Target, the sporulation-specific cell division protein SsgB from actinomycetes: MSSVIDQAVQARLIAIAPRSQVIPASLRYDRADPFAVRLVFPPAASLDGAEVTWTFGRELLEEGLRRPAGAGDVQIWPYDADAVVVEFHAAGGMAVVQFETQELSTFLTRTYELVAQGDEARHLDVEADLAALLREA

Starting design, a helical minibinder of 71 residues: SYFYELIFRLLLRMAQFFEDNGNEELAEAALDVLDFYDEDEEEFYESAEEFFNELDDDELRDYFFYFALSR

Predicted structure:
Amino acid sequence: MSSVIDQAVQARLIAIAPRSQVIPASLRYDRADPFAVRLVFPPAASLDGAEVTWTFGRELLEEGLRRPAGAGDVQIWPYDADAVVVEFHAAGGMAVVQFETQELSTFLTRTYELVAQGDEARHLDVEADLAALLREA
Amino acid sequence: SYFYELIFRLLLRMAQFFEDNGNEELAEAALDVLDFYDEDEEEFYESAEEFFNELDDDELRDYFFYFALSR
């Protein structure tokens, strides 16, 4: 069984024009980093560019499906029953994308099947903590 | 109203981006939409939608990848 979930999603670049421009993206979850999710934008097919990753809390994503969440680089809130808005804030700019609620909720469900909500610490702590303690010599 | 203000801020950043990259026509188009912000909410949304729908994929992608996805 894979330790990583990688789910294709569609990022709609303009929340008020849902039929216009869509960028393919990936939502990723690794149980070795059980509190975090990653939103990954691959290089554009016609342009040479680096893969771009935004990392944020799984709890932030879950809360954002129900009500506004976040105060930092990533803020998430429900636009309506079928759409969720994600804001990205970086130095000198911002972007706003929209995802279908079902894509995000499906992803979260898959992550909870791998690491249940509340069980995150069990997947971090024993081997990594022990190795870190022994290495401090 | 939160989304209303968010679209305003997005358009302002896009206007700056297009101006900085020599696309005066798109910069002016974005600024024209912003003129409705304090006067007519419905017209603001309609004008914003029209502006976004007329961007080609390359123009929108350039903004998105240059500013929002870089760190």

The site lay across the target's β-strands and neighboring loops. Binder helix 1 faced the target's Ile16, Trp77, Glu87 and Val96, helix 3 reached the loop around Ile16, and helix 4 ran over a largely nonpolar surface including Leu13, Ile23, Phe41 and Ala95. Every structure and binding outcome here was computed, and none was measured.

In the first candidate, the E49D and L55G substitutions were predicted to reduce affinity for the target. Binder Glu49, in helix 3, had only grazed the target's Ile16, and Leu55, in the following loop, had no consistent target contact. The candidate could not be placed reliably, so contacts offered no explanation. Glycine may have removed support within the binder's own fold.

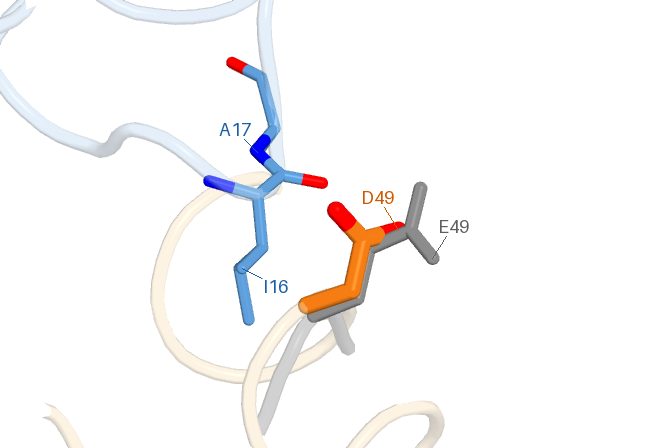
E49D, laid onto the earlier design's pose near target Ile16 and Ala17, with the old side chain gray, the new one orange and target residues blue. These views use one predicted model apiece and draw its polar contacts as dashes; the description keeps to bonds found in a majority of the models.

For E49W with F64W, predicted affinity declined from the best design so far. Binder Phe64, in helix 4, had nestled among the target's Leu13, Ile23, Phe41, Ala95 and Val97, whereas Glu49 was peripheral. No dependable pose emerged. Tryptophan may have fitted that hydrophobic pocket poorly, although either mutation could have been responsible.

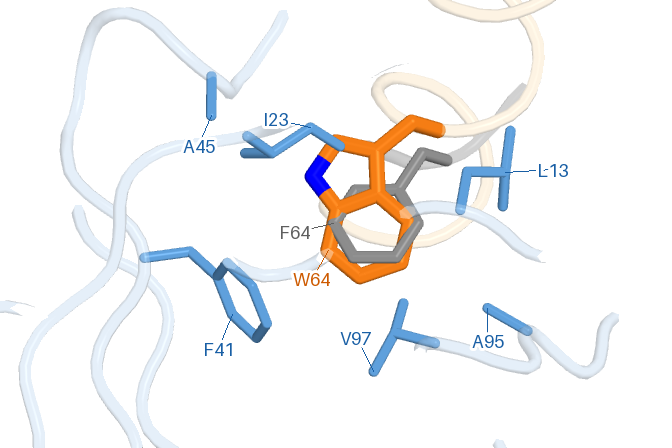
F64W among target Leu13, Ile23, Phe41, Ala95 and Val97.

Looking at R71Q, the predicted binding verdict was neutral. Arg71, at the binder's C-terminus, had hydrogen-bonded to the backbone of target Thr53 and rested against Trp54. Glutamine gave up both interactions and merely brushed Ala90, while binder Asp57 gained a hydrogen bond to target Gln21. The terminal contacts seemed to be worth little, or easily offset.

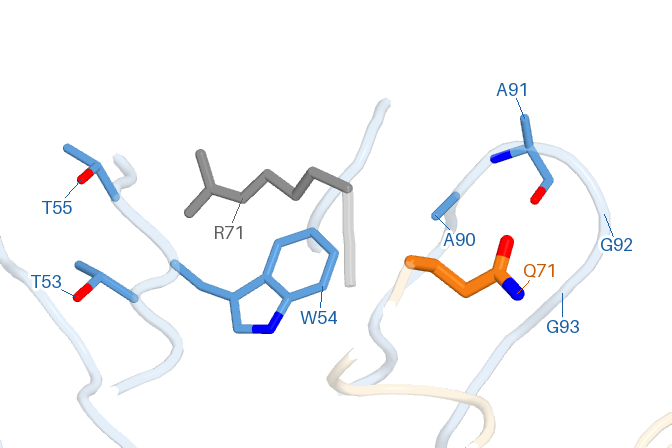
R71Q near target Thr53, Trp54 and Ala90.

When F52I and L69N were modeled together, the complex was destabilized. Binder Phe52, in helix 3, had covered the target's Ile14 and Ile16, and Leu69, in helix 4, had leaned on Val52. One mutation exchanged a flat ring for a smaller, branched side chain, and the other introduced a polar amide. The resulting pose was too uncertain to show which mattered.

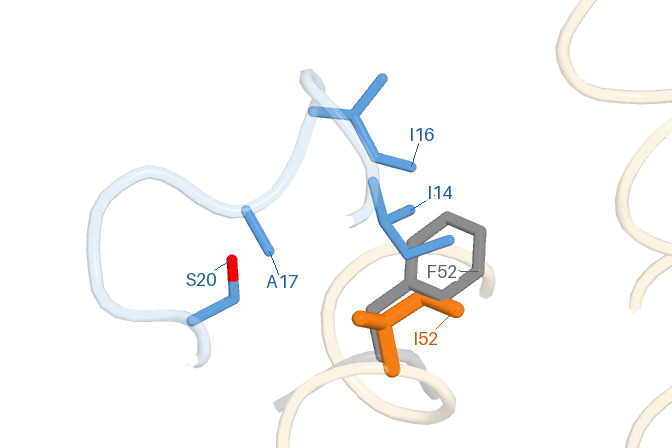
F52I beside target Ile14, Ile16 and Ala17.

The binder was next altered by L6M, D57E and L60F, and its predicted grip stayed about as it was. In helix 1, Met6 kept leucine's contacts with target Trp77, Glu87 and Val96 but not Met94. In helix 4, the longer Glu57 reached more fully onto target Gln21, and Phe60 covered Leu13, Ile14 and Gln21 as leucine had. Binder Arg9 gained a salt bridge to target Glu87 while Tyr2 lost its hold on that residue. These similar side chains appeared largely to reshuffle the interface.

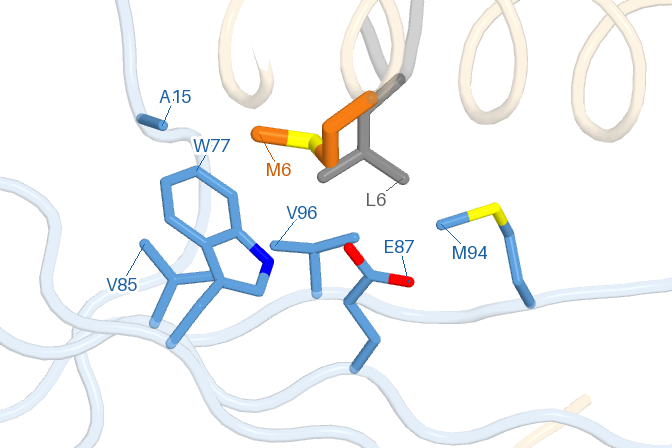
L6M with target Trp77, Glu87, Met94 and Val96.

Bearing the I7V substitution, the binder was predicted to bind with essentially unchanged strength. Valine, one carbon smaller than isoleucine, still reached from helix 1 to the target's Ile16, although binder Leu6 slipped off target Trp77. Either branched hydrophobic residue apparently sufficed here.

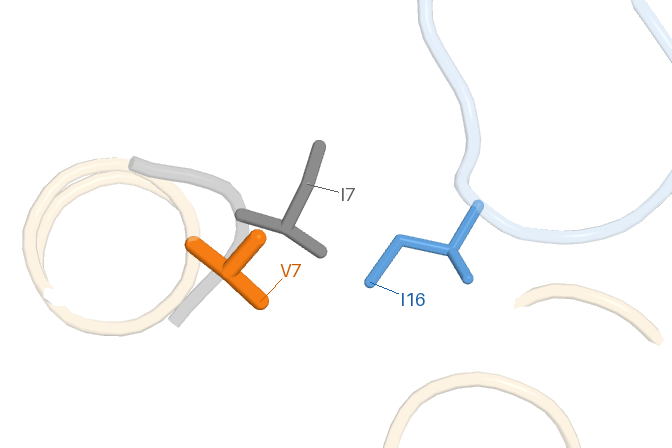
I7V next to target Ile16.

The Y2R, L6M and L69S substitutions enhanced predicted affinity. Binder Tyr2 had lain against target Trp77 and Glu87, hydrogen-bonding to the latter. Arg2 stayed on Trp77, reached Pro68, hydrogen-bonded to Gln75 and formed a salt bridge with Glu87. Arginine suits such a spot because its aliphatic stem can lie on a ring while its charged tip meets polar groups. Met6 again lost target Met94, and Ser69 only skimmed Val52. Arg2 was a plausible source of the gain, but it was not tested alone. All three mutations were carried forward.

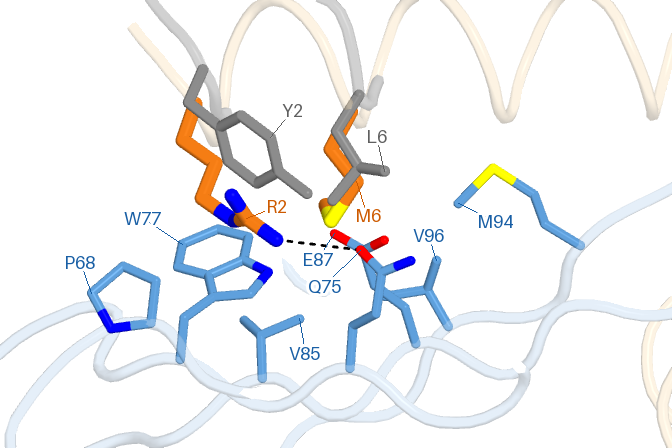
L6M and Y2R with target Pro68, Gln75, Trp77, Glu87 and Val96.

With R71Q on this new background, predicted affinity showed no real departure from the best design so far. This time binder Gln71 preserved both the hydrogen bond to the backbone of target Thr53 and the contact with Trp54. Since glutamine had proved neutral with and without those interactions, a positive charge at the terminus seemed unnecessary. Arg71 stayed.

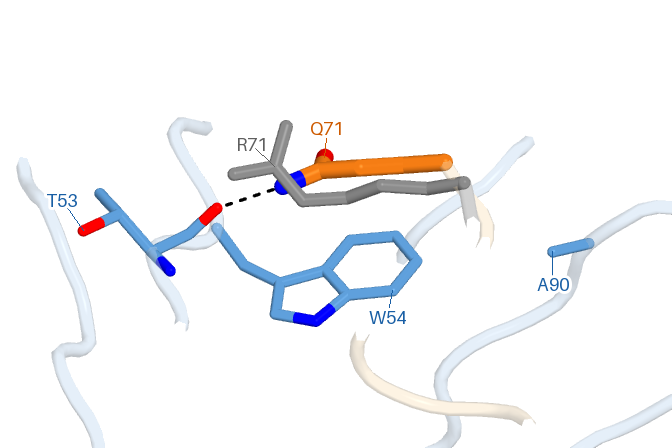
R71Q beside target Thr53, Trp54 and Ala90.

Looking at R61Y and A68I, both in helix 4, the predicted verdict was favorable. Binder Arg61 had offered a hydrogen bond to target Gln21, whereas Tyr61 spread its ring over Leu13, Gln21 and Ile23. Binder Ala68 had made only a backbone hydrogen bond to target Trp54. Ile68 kept that bond and extended into the cluster of Phe41, Val52, Trp54 and Phe88. Both mutations covered nonpolar surface, which probably explained the gain, though their shares could not be separated. This candidate became the best design so far.

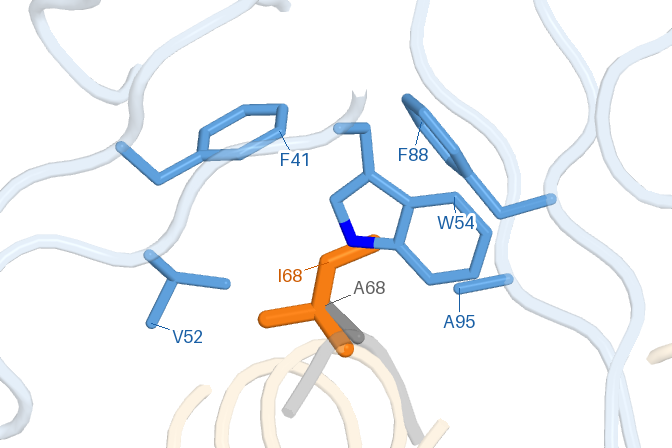
A68I among target Phe41, Val52, Trp54 and Phe88.

When L10V and S69D were modeled, the complex became less stable. In helix 1, Leu10 had lightly touched target Ile14 and Met94, and Val10 was just as tentative against Ile14 and Val96. Binder Asp69 pressed more closely on target Val52 than serine had, putting a carboxylate against a nonpolar side chain. That mismatch may have been costly, as may valine's weaker preference for helices.

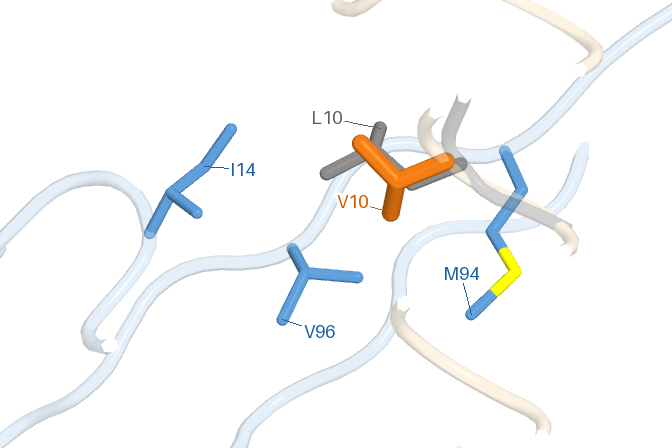
L10V near target Ile14, Met94 and Val96.

The mutations S69I and R71Y loosened the binder's predicted grip. Binder Ile69 made fuller contact than serine, lying against target Leu47 and Val52. Tyr71 remained on target Trp54 and touched Asp73, but could not keep the salt bridge that Arg71 had by then formed with that aspartate. The lost bridge may have contributed, though the earlier glutamine candidates argued against any general need for the charge. Extra hydrophobic contact at this edge did not guarantee a gain.

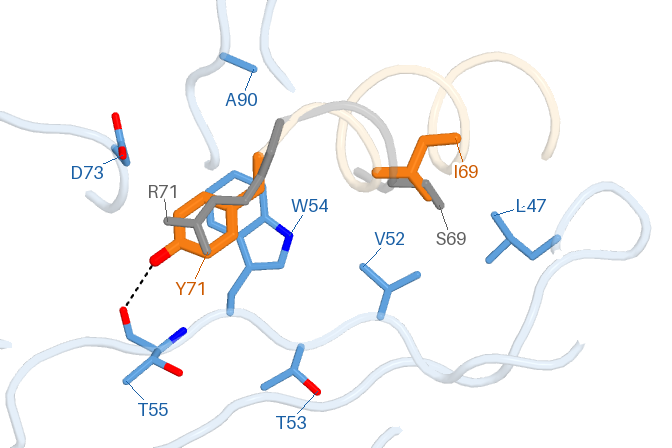
R71Y and S69I with target Leu47, Val52, Trp54 and Asp73.

Bearing F67W, the binder was predicted to bind more strongly. Phe67, in helix 4, had contacted the target's Phe88, His89, Ala90, Gly93, Met94 and Ala95. Tryptophan shifted toward the tip of that hairpin, covering the stretch from Ala90 to Met94. Alanines and glycines leave backbone exposed, which may have suited the broad indole ring. Binder Phe52 also regained target Ile16, and Leu60 reached Arg19. The gain belonged to this single mutation, which was kept.

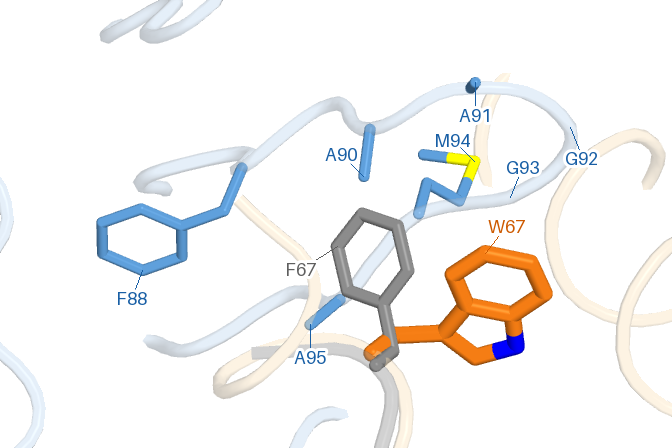
F67W over target Ala90, Ala91, Gly92, Gly93 and Met94.

The F52Y and F64R substitutions sharply reduced predicted affinity. Binder Phe52 had rested on target Ala15 and Ile16, with a backbone hydrogen bond to Arg19, and Phe64 had still occupied its hydrophobic pocket. No trustworthy pose was obtained. Burying a charge among nonpolar residues is expensive, so Arg64 was the likelier cause, although the added hydroxyl of Tyr52 could not be ruled out.

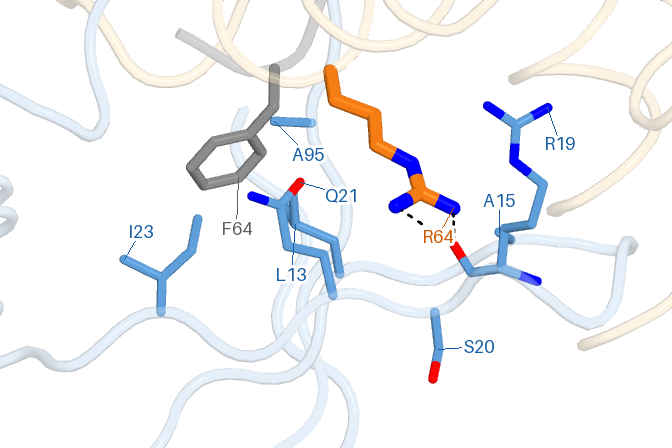
F64R near target Leu13, Gln21, Ile23 and Ala95.

For R2E with F3L, predicted affinity stayed level with the best design so far. Binder Arg2 no longer bridged to target Glu87 at this stage, and Glu2 touched the same Pro68 and Trp77. Leu3 likewise kept phenylalanine's contacts with target Ile16, Trp77 and Tyr79. Tolerance of a charge reversal suggested that, on this background, the start of helix 1 contributed mainly through packing. Neither mutation was retained.

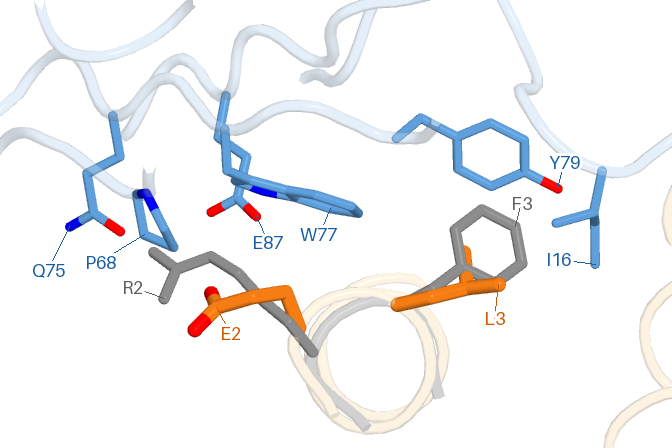
F3L and R2E with target Ile16, Pro68, Trp77 and Tyr79.

Looking at E49D with L55F, the predicted verdict was strongly unfavorable. Binder Glu49 had by now settled along target Ile16, Ala17 and Pro18, and the shorter aspartate scarcely reached the first two. Phe55 lost the backbone hydrogen bond that Leu55 had made to target Arg19. Binder Asn53, Asp57 and Leu60 also lost contacts with Pro18, Gln21 and Arg19, respectively. Together the mutations seemed to disengage the binder from this target loop.

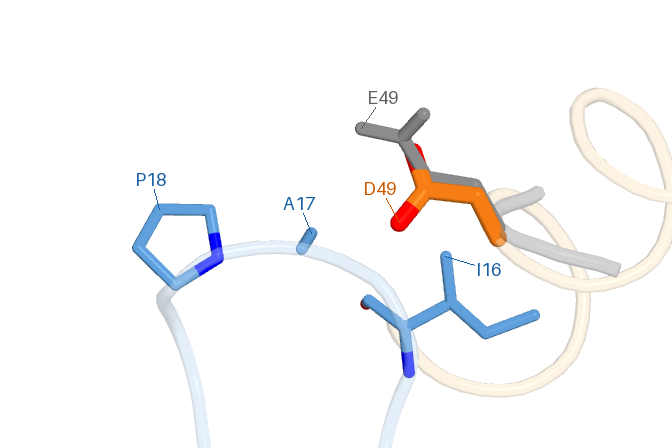
E49D beside target Ile16, Ala17 and Pro18.

When R13S and W67V were modeled, the complex was stabilized. Arg13, in binder helix 1, had lain over target Gly92 and Gly93, whereas the short Ser13 hydrogen-bonded to the backbone of Met94. Val67 withdrew from the hairpin tip and sat on target Gly93, Met94 and Ala95. Binder Tyr66 gained contact with target Gly92, and Met6 with Met94. Tryptophan had helped while Arg13 was present, so the result did not show that smaller was simply better at position 67. The two smaller residues may jointly have allowed a closer fit, and both were carried forward.

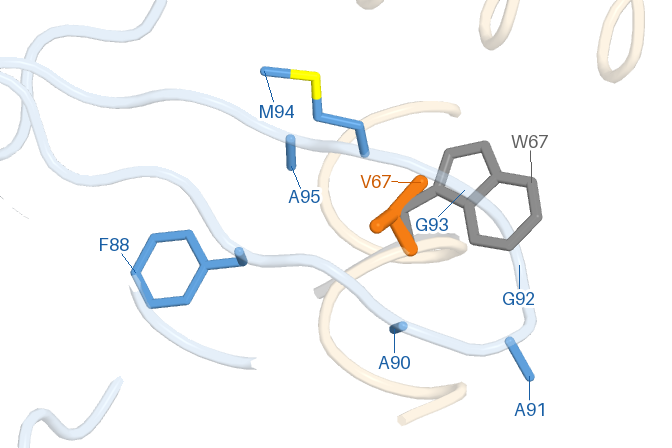
W67V with target Gly92, Gly93, Met94 and Ala95.

Altered by F3H, L60M and F64Y, the binder had a looser predicted grip. Binder His3 kept target Trp77 and Tyr79 but lost Ala15 and Ile16, while Met60 matched leucine on Leu13 and Gln21. Tyr64 hydrogen-bonded to the backbones of target Ile14 and Val96 but left Phe41. Binder Ile68 also came away from target Trp54 and Phe88, and Arg9 lost its salt bridge to Glu87. The new hydrogen bonds apparently did not repay these losses, though no single mutation could be blamed.

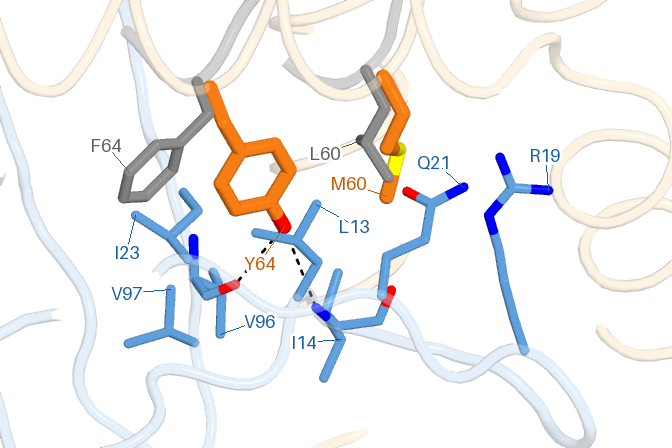
F64Y and L60M with target Leu13, Ile14, Gln21, Ile23 and Val96.

The best design overall therefore carried Y2R, L6M, R13S, R61Y, F67V, A68I and L69S. It had a confidently modeled interface and was predicted to bind far better than the starting design.

Final design: SRFYEMIFRLLLSMAQFFEDNGNEELAEAALDVLDFYDEDEEEFYESAEEFFNELDDDELYDYFFYVISSR

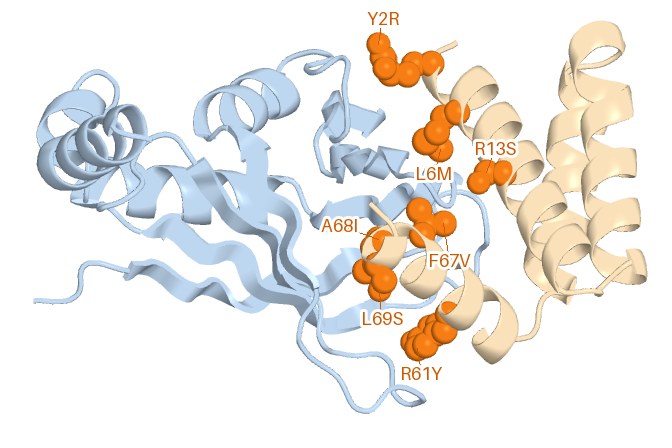
The final complex, with the target pale blue, the binder pale orange and side chains that differ from the start as orange spheres.

For this target, the predictions favored a hydrophobic core supplied by binder helix 4: Phe64 in the pocket of Leu13, Ile23, Phe41, Ala95 and Val97, Ile68 against Phe41, Val52, Trp54 and Phe88, and Tyr61 over Leu13, Gln21 and Ile23. At the target's hairpin around Gly93, they favored binder Ser13 with Val67, or else tryptophan at 67 when Arg13 remained. Helix 1 was best served by nonpolar residues at positions 3, 6 and 7, covering target Ile16, Trp77, Tyr79 and Val96, with Arg9 pairing with Glu87. Binder positions 2 and 71 tolerated changes of charge, and a small serine sufficed at 69.

The predictions disfavored candidates that replaced binder Phe64 with a larger, charged or hydroxyl-bearing residue, altered Glu49, Phe52 or Leu55 near the target's Ile16 loop, or exchanged Ser69 for aspartate or isoleucine. Each of those mutations came with others, so they marked places for caution without establishing individual causes.